# Fitting an antibody to UPF0147 protein Vdis_0933

A proline sits in a short loop between two helices, and both chains of the starting antibody reach for it. It belongs to our target, UPF0147 protein Vdis_0933 from Thermoprotei. Nothing here is measured at the bench: structures and binding outcomes alike are computed.

Target sequence: MFLYLIINDCSAKRSFLVVKNMSSRQTPGLSRDETDERIKQALYYLTRVVQDMGIPRNIRRAASEAVRVLMDPNMSPGLKASTVISILDEALADPNMPLFSRVIFWQVISLLEQIKDSV

Starting antibody Fv: VH: QVQLVQSGAEVKKPGSSVKVSCKASGYTFTDYAMNWVRQAPGQGLEYLGIIAIEYNGKNYNEKFKGRVTITADKSTSTAYMELSSLRSEDTAVYYCARDEEEDGTESYPGGVWGQGTMVTVSS VL: DVVMTQSPLSLPVTLGQPASISCRSSQSLVNSYGITLLYWFQQRPGQSPRRLIYQASNRDSGVPDRFSGSGSGTDFTLKISRVEAEDVGVYYCMQSAYDPYTFGQGTKLEIK

Computed backbone of the complex, before any changes:
């Protein structure tokens, strides 16, 4: 639990939004700002995978396709979330996927599941 | 020429299911999302859901309470919409509609439409 | 759900005269990229819908220039500068800024 919070706090501004959003569960689904922040965080994590040449090419390609989906300004947040989760789940089926990239993909899926579930 | 051809009209009993097909031709099927929309007789348009075919991303209108399932078969270039637990208010024309690019960089909903499939739900 | 409210619902017009259809959304349709996700569709009698306008103001290819869209945020207008007989049908606004996508109720345009 604490390890995930430390990893998520590599961008310091995220910690304030996460705490605030979790305590205000009464809003029906995520607000536009909460959704946008989760997409920005997912982009941050996936871009690190794309740029790390120590990660296998098939995994970097999956991350690159996920980035393209998240960057589409005409795609709805729910469709973005569902599409990226599908891309990353397929990549996670590779048993030889490096642990670091696997943890990142699970973190991204967790962020995006909140968007998919709220809409 | 881009074309979406839907399956024929159906008459169904309440409680049953219907699966409408939408066969695409004239373009690369996986490059564009497919939307599903319905129109009850004399009524307006109602959105059902979308599939981003390349990566199988899906999003549904929650009003249908999990009764709608949207799929695609890449090998036959055919999209499907299945509606279960049919009710008389599900009587409508069901359309598939493809996203379409306009300025060569982005695609927008509903650029190409199928001819529609009438589904009648009656006892 | 974002509610899309069209006005009027019935629009009888004399041939050659202008027509104007209003669409109001319950929330801003501008996304975080600054793009307005509002569309106009035409449905002629007995036909499938046809997209006329994307992103509030851009005409689709092949749409006559007598059709124009305007507006921003929550208030949008479709104008037909000179109504022709072929313009008879129902006009819908639609938004894709929020899930699920939602349509207005439709405006039936008829020739007097």
């Amino acid at each position: 639990m604490f390890l995930y919070l430390i990893i998520n706090d590599c961008s310091a501004k995220r910690s304030f939004l996460v705490v605030k959003n979790m305590s205000s569960r009464q809003t029906p689904g995520l607000s536009r700002d909460e959704t946008d922040e989760r997409i920005k965080q997912a982009l941050y994590y996936l871009t690190r995978v794309v740029q790390d040449m120590g990660i296998p090419r098939n995994i970097r390609r999956a991350a690159s396709e996920a980035v393209r989906v998240l960057m589409d300004p005409n795609m709805s947040p729910g469709l973005k979330a569902s599409t990226v989760i599908s891309i990353l789940d397929e990549a996670l089926a590779d048993p030889n996927m490096p642990l670091f990239s696997r943890v990142i993909f699970w973190q991204v899926i967790s962020l995006l599941e909140q968007i998919k579930d709220s809409v | 020429q881009v074309q979406l051809v839907q399956s024929g009209a159906e008459v169904k009993k309440p409680g049953s299911s219907v699966k409408v097909s939408c066969k695409a031709s004239g373009y690369t099927f996986t490059d564009y999302a497919m939307n599903w929309v319905r129109q009850a007789p004399g009524q307006g348009l109602e959105y059902l859901g979308i599939i981003a075919i390349e990566y199988n991303g899906k999003n549904y209108n929650e009003k249908f309470k999990g009764r709608v399932t949207i799929t695609a078969d890449k090998s036959t270039s055919t999209a499907y919409m299945e509606l279960s637990s049919l009710r008389s208010e599900d009587t409508a024309v069901y359309y598939c509609a493809r996203d379409e690019e306009e300025d060569g960089t982005e695609s927008y909903p509903g650029g190409v439409w199928g001819q529609g499939t009438m589904v009648t739900v009656s006892s | 759900d974002v509610v899309m409210t069209q006005s009027p619902l019935s629009l009888p017009v004399t041939l050659g005269q202008p027509a104007s259809i209003s669409c109001r959304s319950s929330q801003s349709l501008v996304n975080s990229y600054g793009i307005t996700l509002l569309y106009w569709f035409q449905q002629r009698p007995g036909q499938s819908p046809r997209r006329l306008i994307y992103q509030a103001s851009n005409r689709d290819s092949g749409v006559p220039d007598r059709f124009s869209g305007s507006g921003s945020g929550t208030d949008f207008t479709l104008k037909i500068s000179r109504v022709e007989a072929e313009d008879v049908g129902v006009y819908y606004c639609m938004q894709s800024a929020y899930d699920p996508y939602t349509f207005g109720q439709g405006t039936k345009l008829e020739i007097k």

The prefixes H: and L: mark the antibody's heavy and light chains, and target residues, like that proline, Pro73, have none. Numbering runs sequentially along each chain. Each design is built on, and compared with, the best one so far, called the baseline.

## CDR-H2 and the helix face

Problem: H:Ala52 rests against the target's Leu79. Does H:A52V improve complementarity at the interface?

Solution: Yes, predicted binding improves greatly, and this becomes the baseline. Valine keeps Leu79 and also reaches Thr83, so its extra methyl groups probably fill spare room against the helix. Meanwhile H:Tyr55 trades its hydrogen bond to Glu65 for contact with Val69, and L:Tyr101 eases away from Ser76.

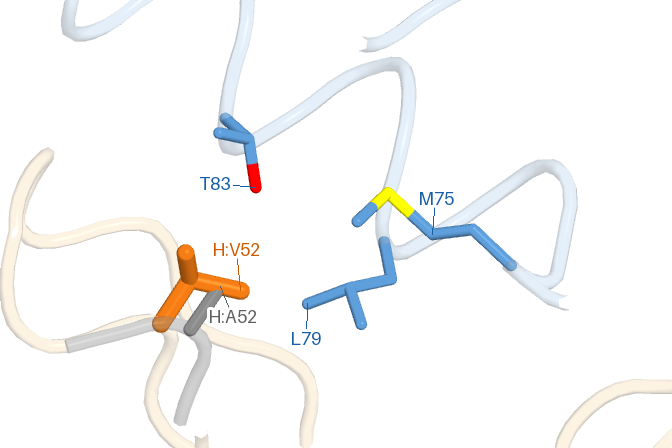
H:A52V beside Met75, Leu79 and Thr83, with the old side chain gray, the new one orange and target residues blue. In every panel, a dashed line is a polar contact in that particular model; the text counts only contacts that most of the models share.

Problem: H:Ile50 and H:Val52 share Leu79, the valine also meets Thr83, and H:Gly104 has no lasting contact. Would I regret ordering H:I50N, H:V52L and H:G104S together?

Solution: Probably; predicted binding gets far worse. The complex cannot be placed reliably, so the new contacts are unknown. Polar asparagine may suit Leu79 poorly, and leucine may overfill the valine's space, but no mutation is tested alone.

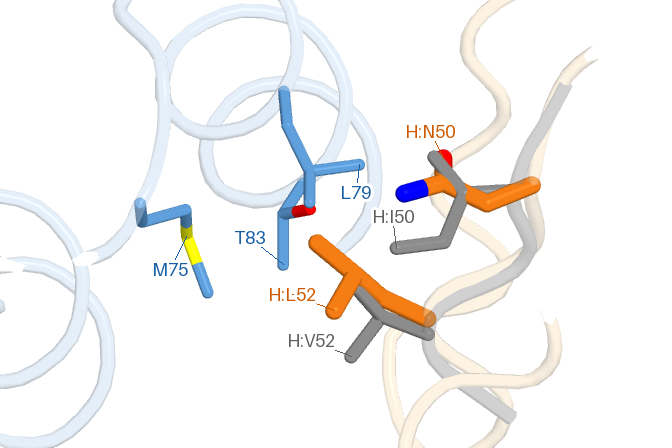
H:V52L and H:I50N laid onto the earlier pose, with target Met75, Leu79 and Thr83.

Problem: H:Glu54 has no steady partner on the target. Does H:E54K leave binding unchanged?

Solution: No, computed binding goes up, and the lysine joins the baseline. It has no steady partner either, so contacts don't explain the gain. A longer-range effect of reversing the charge is one possibility.

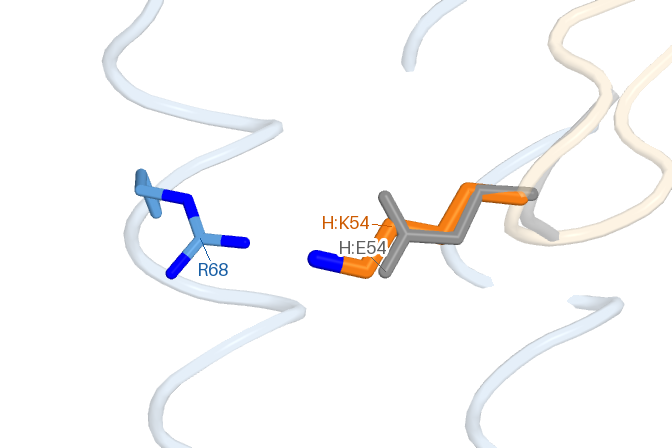
H:E54K, shown with target Arg68.

Problem: H:Gly57 grazes Leu79, Ser82 and Thr83. Does H:G57D make for a better fit?

Solution: No, modelled binding worsens sharply, and no trustworthy pose emerges. Glycine lets a loop bend tightly and approach a surface closely, so there may be no room here for a charged side chain.

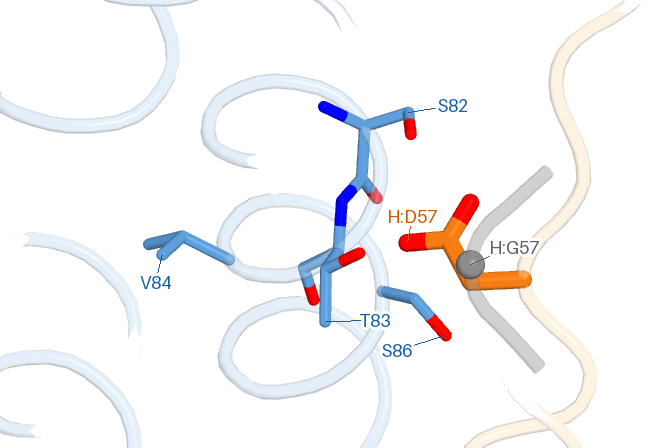
H:G57D laid onto the earlier pose, with target Ser82, Thr83, Val84 and Ser86.

Problem: Next door, H:Asn56 only brushes Ser86. Is H:N56G an order I'd regret?

Solution: Not really; predicted binding is about the same, and the baseline keeps its asparagine. Glycine brushes Ser86 too, which suggests the side chain contributes little.

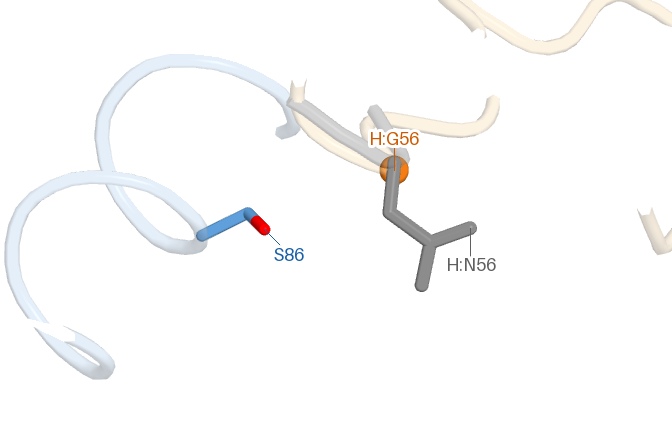
H:N56G beside target Ser86.

## The outskirts of the interface

Problem: H:Tyr32 in CDR-H1, and H:Glu100 and H:Glu101 in CDR-H3, make no sustained contact with the target. Does binding stay the same with H:Y32L, H:E100S and H:E101T?

Solution: No, predicted binding rises, and all three mutations are carried forward. The new residues also stay clear of the target, leaving the cause open. Like H:E54K, this design sheds negative charge, which may help, but that cannot be separated from replacing the tyrosine.

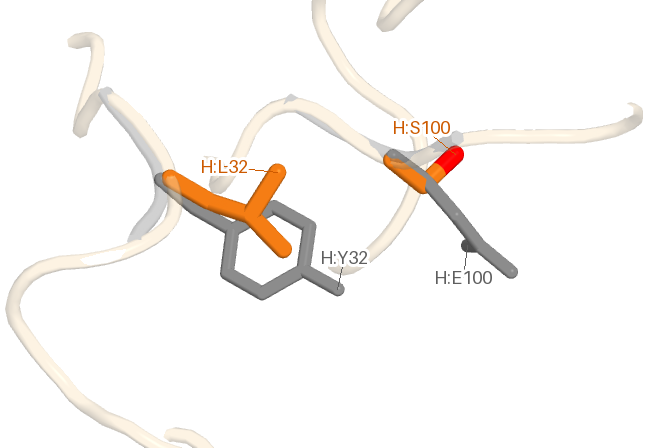
H:Y32L and H:E100S, with the old binder laid onto the new pose and no target residue close enough to draw.

Problem: L:Asp60, in CDR-L2, also sits away from the target. Does L:D60T improve complementarity?

Solution: No, computed binding is essentially unchanged, so the baseline stands. Threonine finds no partner either. Removing a negative charge apparently doesn't help everywhere.

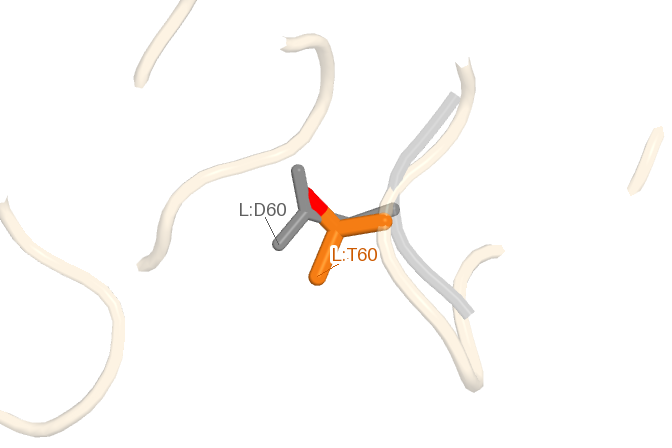
L:D60T, with no target residue near enough to show.

## Around the rim and the Pro73 loop

Problem: L:Val30, in CDR-L1, hydrogen-bonds to Arg32 through its backbone. Would I be sorry to have ordered L:V30L?

Solution: Not really; expected binding hardly moves, and valine stays. The hydrogen bond survives, as one might expect when it doesn't involve the side chain. H:Glu106 also settles against Pro73, without evident benefit.

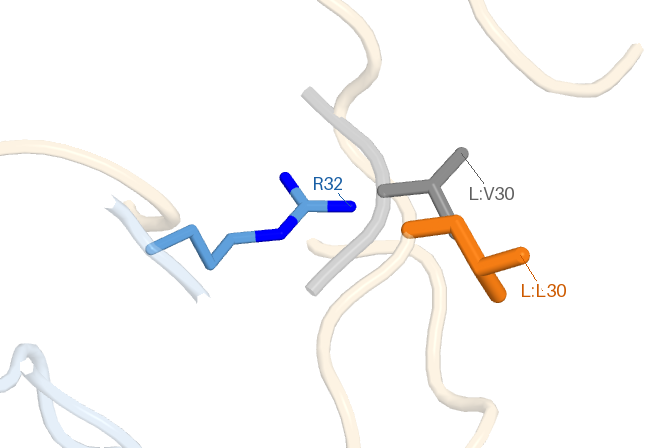
L:V30L beside target Arg32.

Problem: H:Asn59 lies against Gly78 and Leu79, H:Tyr108 in CDR-H3 leans on Asn74, and L:Ser32 skims Asp36. Do H:N59F, H:Y108W and L:S32G leave binding unchanged?

Solution: No, predicted binding goes down. Phenylalanine keeps Gly78 but swaps Leu79 for Val119, tryptophan stays on Asn74, and glycine lets go of Asp36. L:Tyr33 gains a hydrogen bond to the Met71 backbone, while Asn74 loses its packing with L:Leu37 and its hydrogen bond with L:Gln55. The larger rings may be unsettling the fit, though the blame can't be assigned to one mutation.

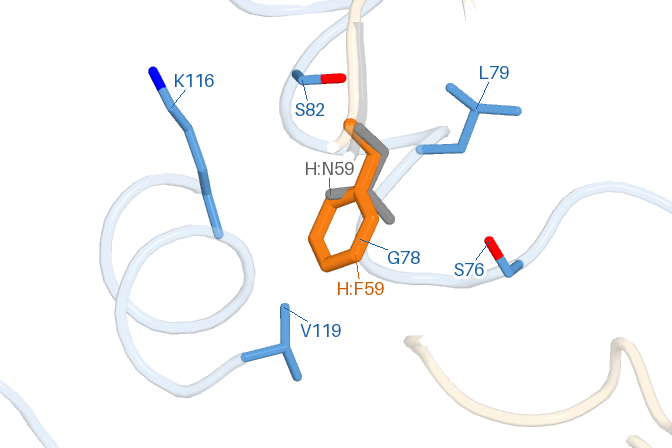
H:N59F among target Ser76, Gly78, Leu79, Ser82, Lys116 and Val119.

Problem: At the rim, L:Ser28 lightly touches Arg32, and L:Tyr101 grazes Ser76 and Leu79. H:Tyr55 nestles among Glu65, Val69, Thr83 and Ile87, with its backbone hydrogen-bonded to Ser86. Do H:Y55D, L:S28H and L:Y101S improve the fit?

Solution: No, modelled binding is far worse, and the pose is too uncertain to read. Aspartate is a plausible culprit, since it would put a negative charge beside Glu65 and leave nonpolar surface uncovered. The light-chain mutations may contribute too.

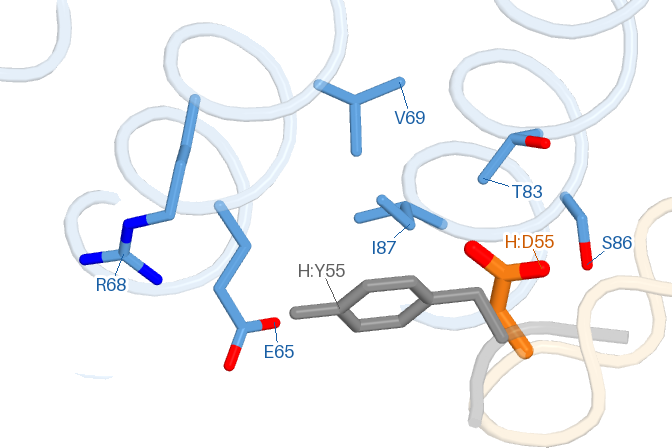
H:Y55D laid onto the earlier pose, with target Glu65, Arg68, Val69, Thr83, Ser86 and Ile87.

Problem: The ring of H:Tyr108 rests on Asn74. Is H:Y108T something I'd regret, binding-wise?

Solution: Not really; the prediction is about level, and the baseline is kept. The smaller threonine scarcely reaches Asn74, so the ring's contact seems dispensable.

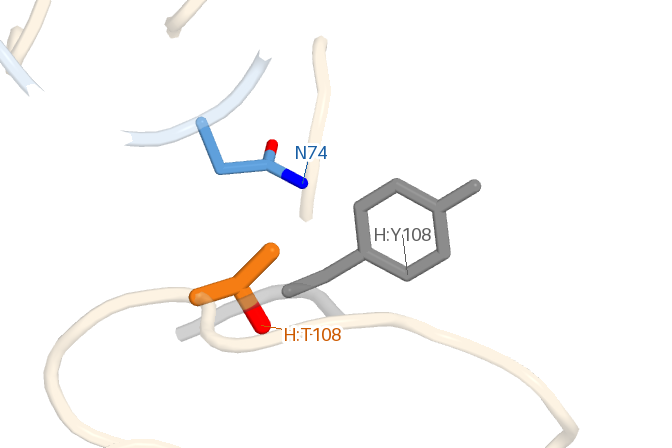
H:Y108T beside target Asn74.

Problem: L:Tyr33 covers Met71 and Pro73 and hydrogen-bonds to the Leu70 backbone. Does L:Y33W leave binding where it is?

Solution: Yes, computed binding is about unchanged, and tyrosine stays. Tryptophan loses the hydrogen bond but still covers Met71 and Pro73. Aromatic faces sit well against proline rings, and that packing may matter more than the bond.

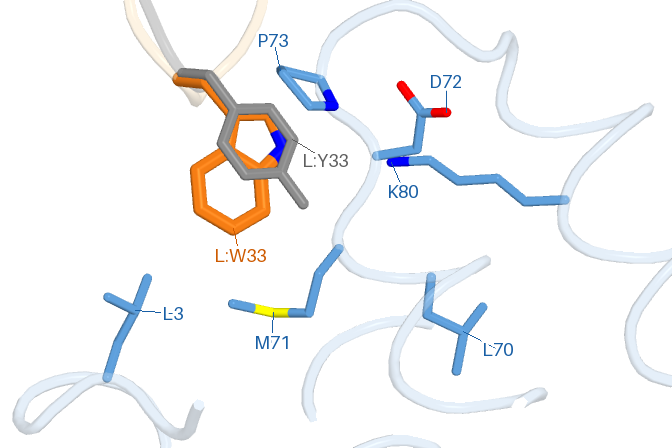
L:Y33W with target Leu3, Leu70, Met71, Asp72, Pro73 and Lys80.

## The patch around Leu79 and Thr83

Problem: H:Ile50 meets Leu79, H:Tyr55 spans Glu65, Val69, Thr83 and Ile87, and L:Ser32 just reaches Asp36. Do H:I50L, H:Y55F and L:S32T improve complementarity?

Solution: No, predicted binding worsens. Leucine and phenylalanine keep their predecessors' contacts, and threonine sits more firmly on Asp36, so the contacts offer no clear explanation. Isoleucine's shape or tyrosine's hydroxyl could matter, as could the added bulk near Asp36.

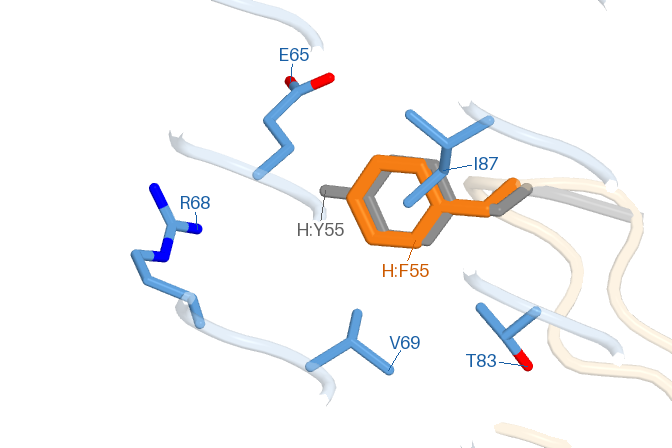
H:Y55F among target Glu65, Arg68, Val69, Thr83 and Ile87.

Problem: H:Tyr55 bridges Glu65 and Val69 on one helix and Thr83 and Ile87 on the next. Would I regret ordering H:Y55P?

Solution: Probably; expected binding falls steeply. Proline retains Thr83, Ile87 and the backbone hydrogen bond to Ser86, but loses Glu65 and Val69, and H:Val52 slips off Thr83. It is likely too short to span the helices, and its rigid backbone may also reshape the loop.

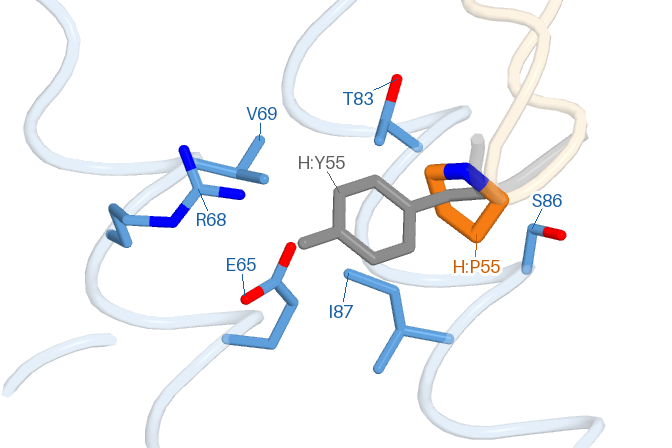
H:Y55P with target Glu65, Arg68, Val69, Thr83, Ser86 and Ile87.

Problem: H:Val52 presses on Leu79 and Thr83, H:Ser107 brushes Asn74, and L:Tyr33 engages Leu70, Met71 and Pro73. Is binding unchanged by H:V52Q, H:S107D and L:Y33R?

Solution: No, modelled binding drops a long way. Glutamine only skims Met75, Leu79 and Thr83, and aspartate just brushes Asn74. Arginine stays on Pro73 and hydrogen-bonds to the backbone of Met71 instead of Leu70, but no longer packs against Met71. H:Glu106 also ends up near the similarly charged Asp72. Looser packing and repulsion may both contribute, with no single mutation isolated.

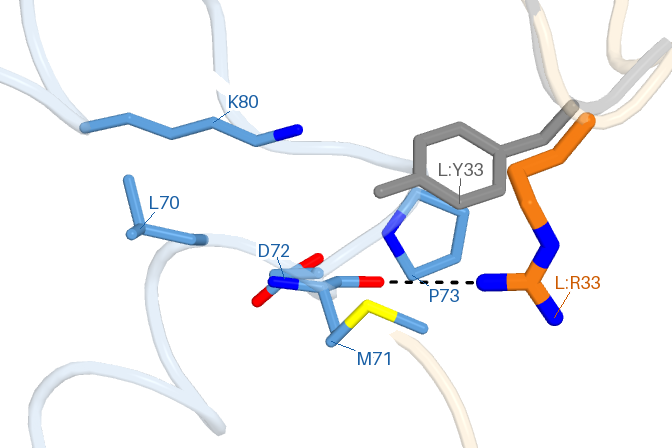
L:Y33R beside target Leu70, Met71, Asp72, Pro73 and Lys80.

## The interface as a whole

The best design carries H:Y32L, H:A52V, H:E54K, H:E100S and H:E101T. It is predicted to bind far better than the start, and its interface is modelled with confidence.

Its sequence: VH: QVQLVQSGAEVKKPGSSVKVSCKASGYTFTDLAMNWVRQAPGQGLEYLGIIVIKYNGKNYNEKFKGRVTITADKSTSTAYMELSSLRSEDTAVYYCARDSTEDGTESYPGGVWGQGTMVTVSS VL: DVVMTQSPLSLPVTLGQPASISCRSSQSLVNSYGITLLYWFQQRPGQSPRRLIYQASNRDSGVPDRFSGSGSGTDFTLKISRVEAEDVGVYYCMQSAYDPYTFGQGTKLEIK

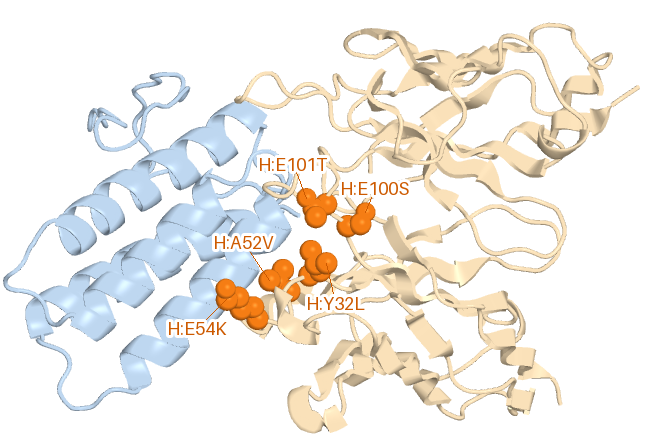
The final complex, with the target pale blue, the binder pale orange and side chains that differ from the start as orange spheres.

So what does this target want? On the helix face, the predictions favor a compact nonpolar side chain, H:Val52, against Leu79 and Thr83, and a long aromatic one, H:Tyr55, reaching across to Glu65 and Val69. They favor keeping H:Gly57 and, less certainly, H:Ile50 and H:Asn59, which are only changed alongside other residues.

At the loop, either tyrosine or tryptophan at L:33 serves to cover Met71 and Pro73. Polar partners complete the modelled site, though they are not varied here: H:Glu106 and L:Gln55 hydrogen-bond to Asn74, and L:Asp99 to Ser76 and the Gly78 backbone. Just outside the contact area, the favored designs have fewer heavy-chain glutamates, for reasons that remain unclear.

The clearest things to avoid, by these predictions, are aspartate at H:57 and proline at H:55. Combined mutations also caution against asparagine at H:50, leucine or glutamine at H:52, and aspartate at H:55, where the binder meets the target's helices.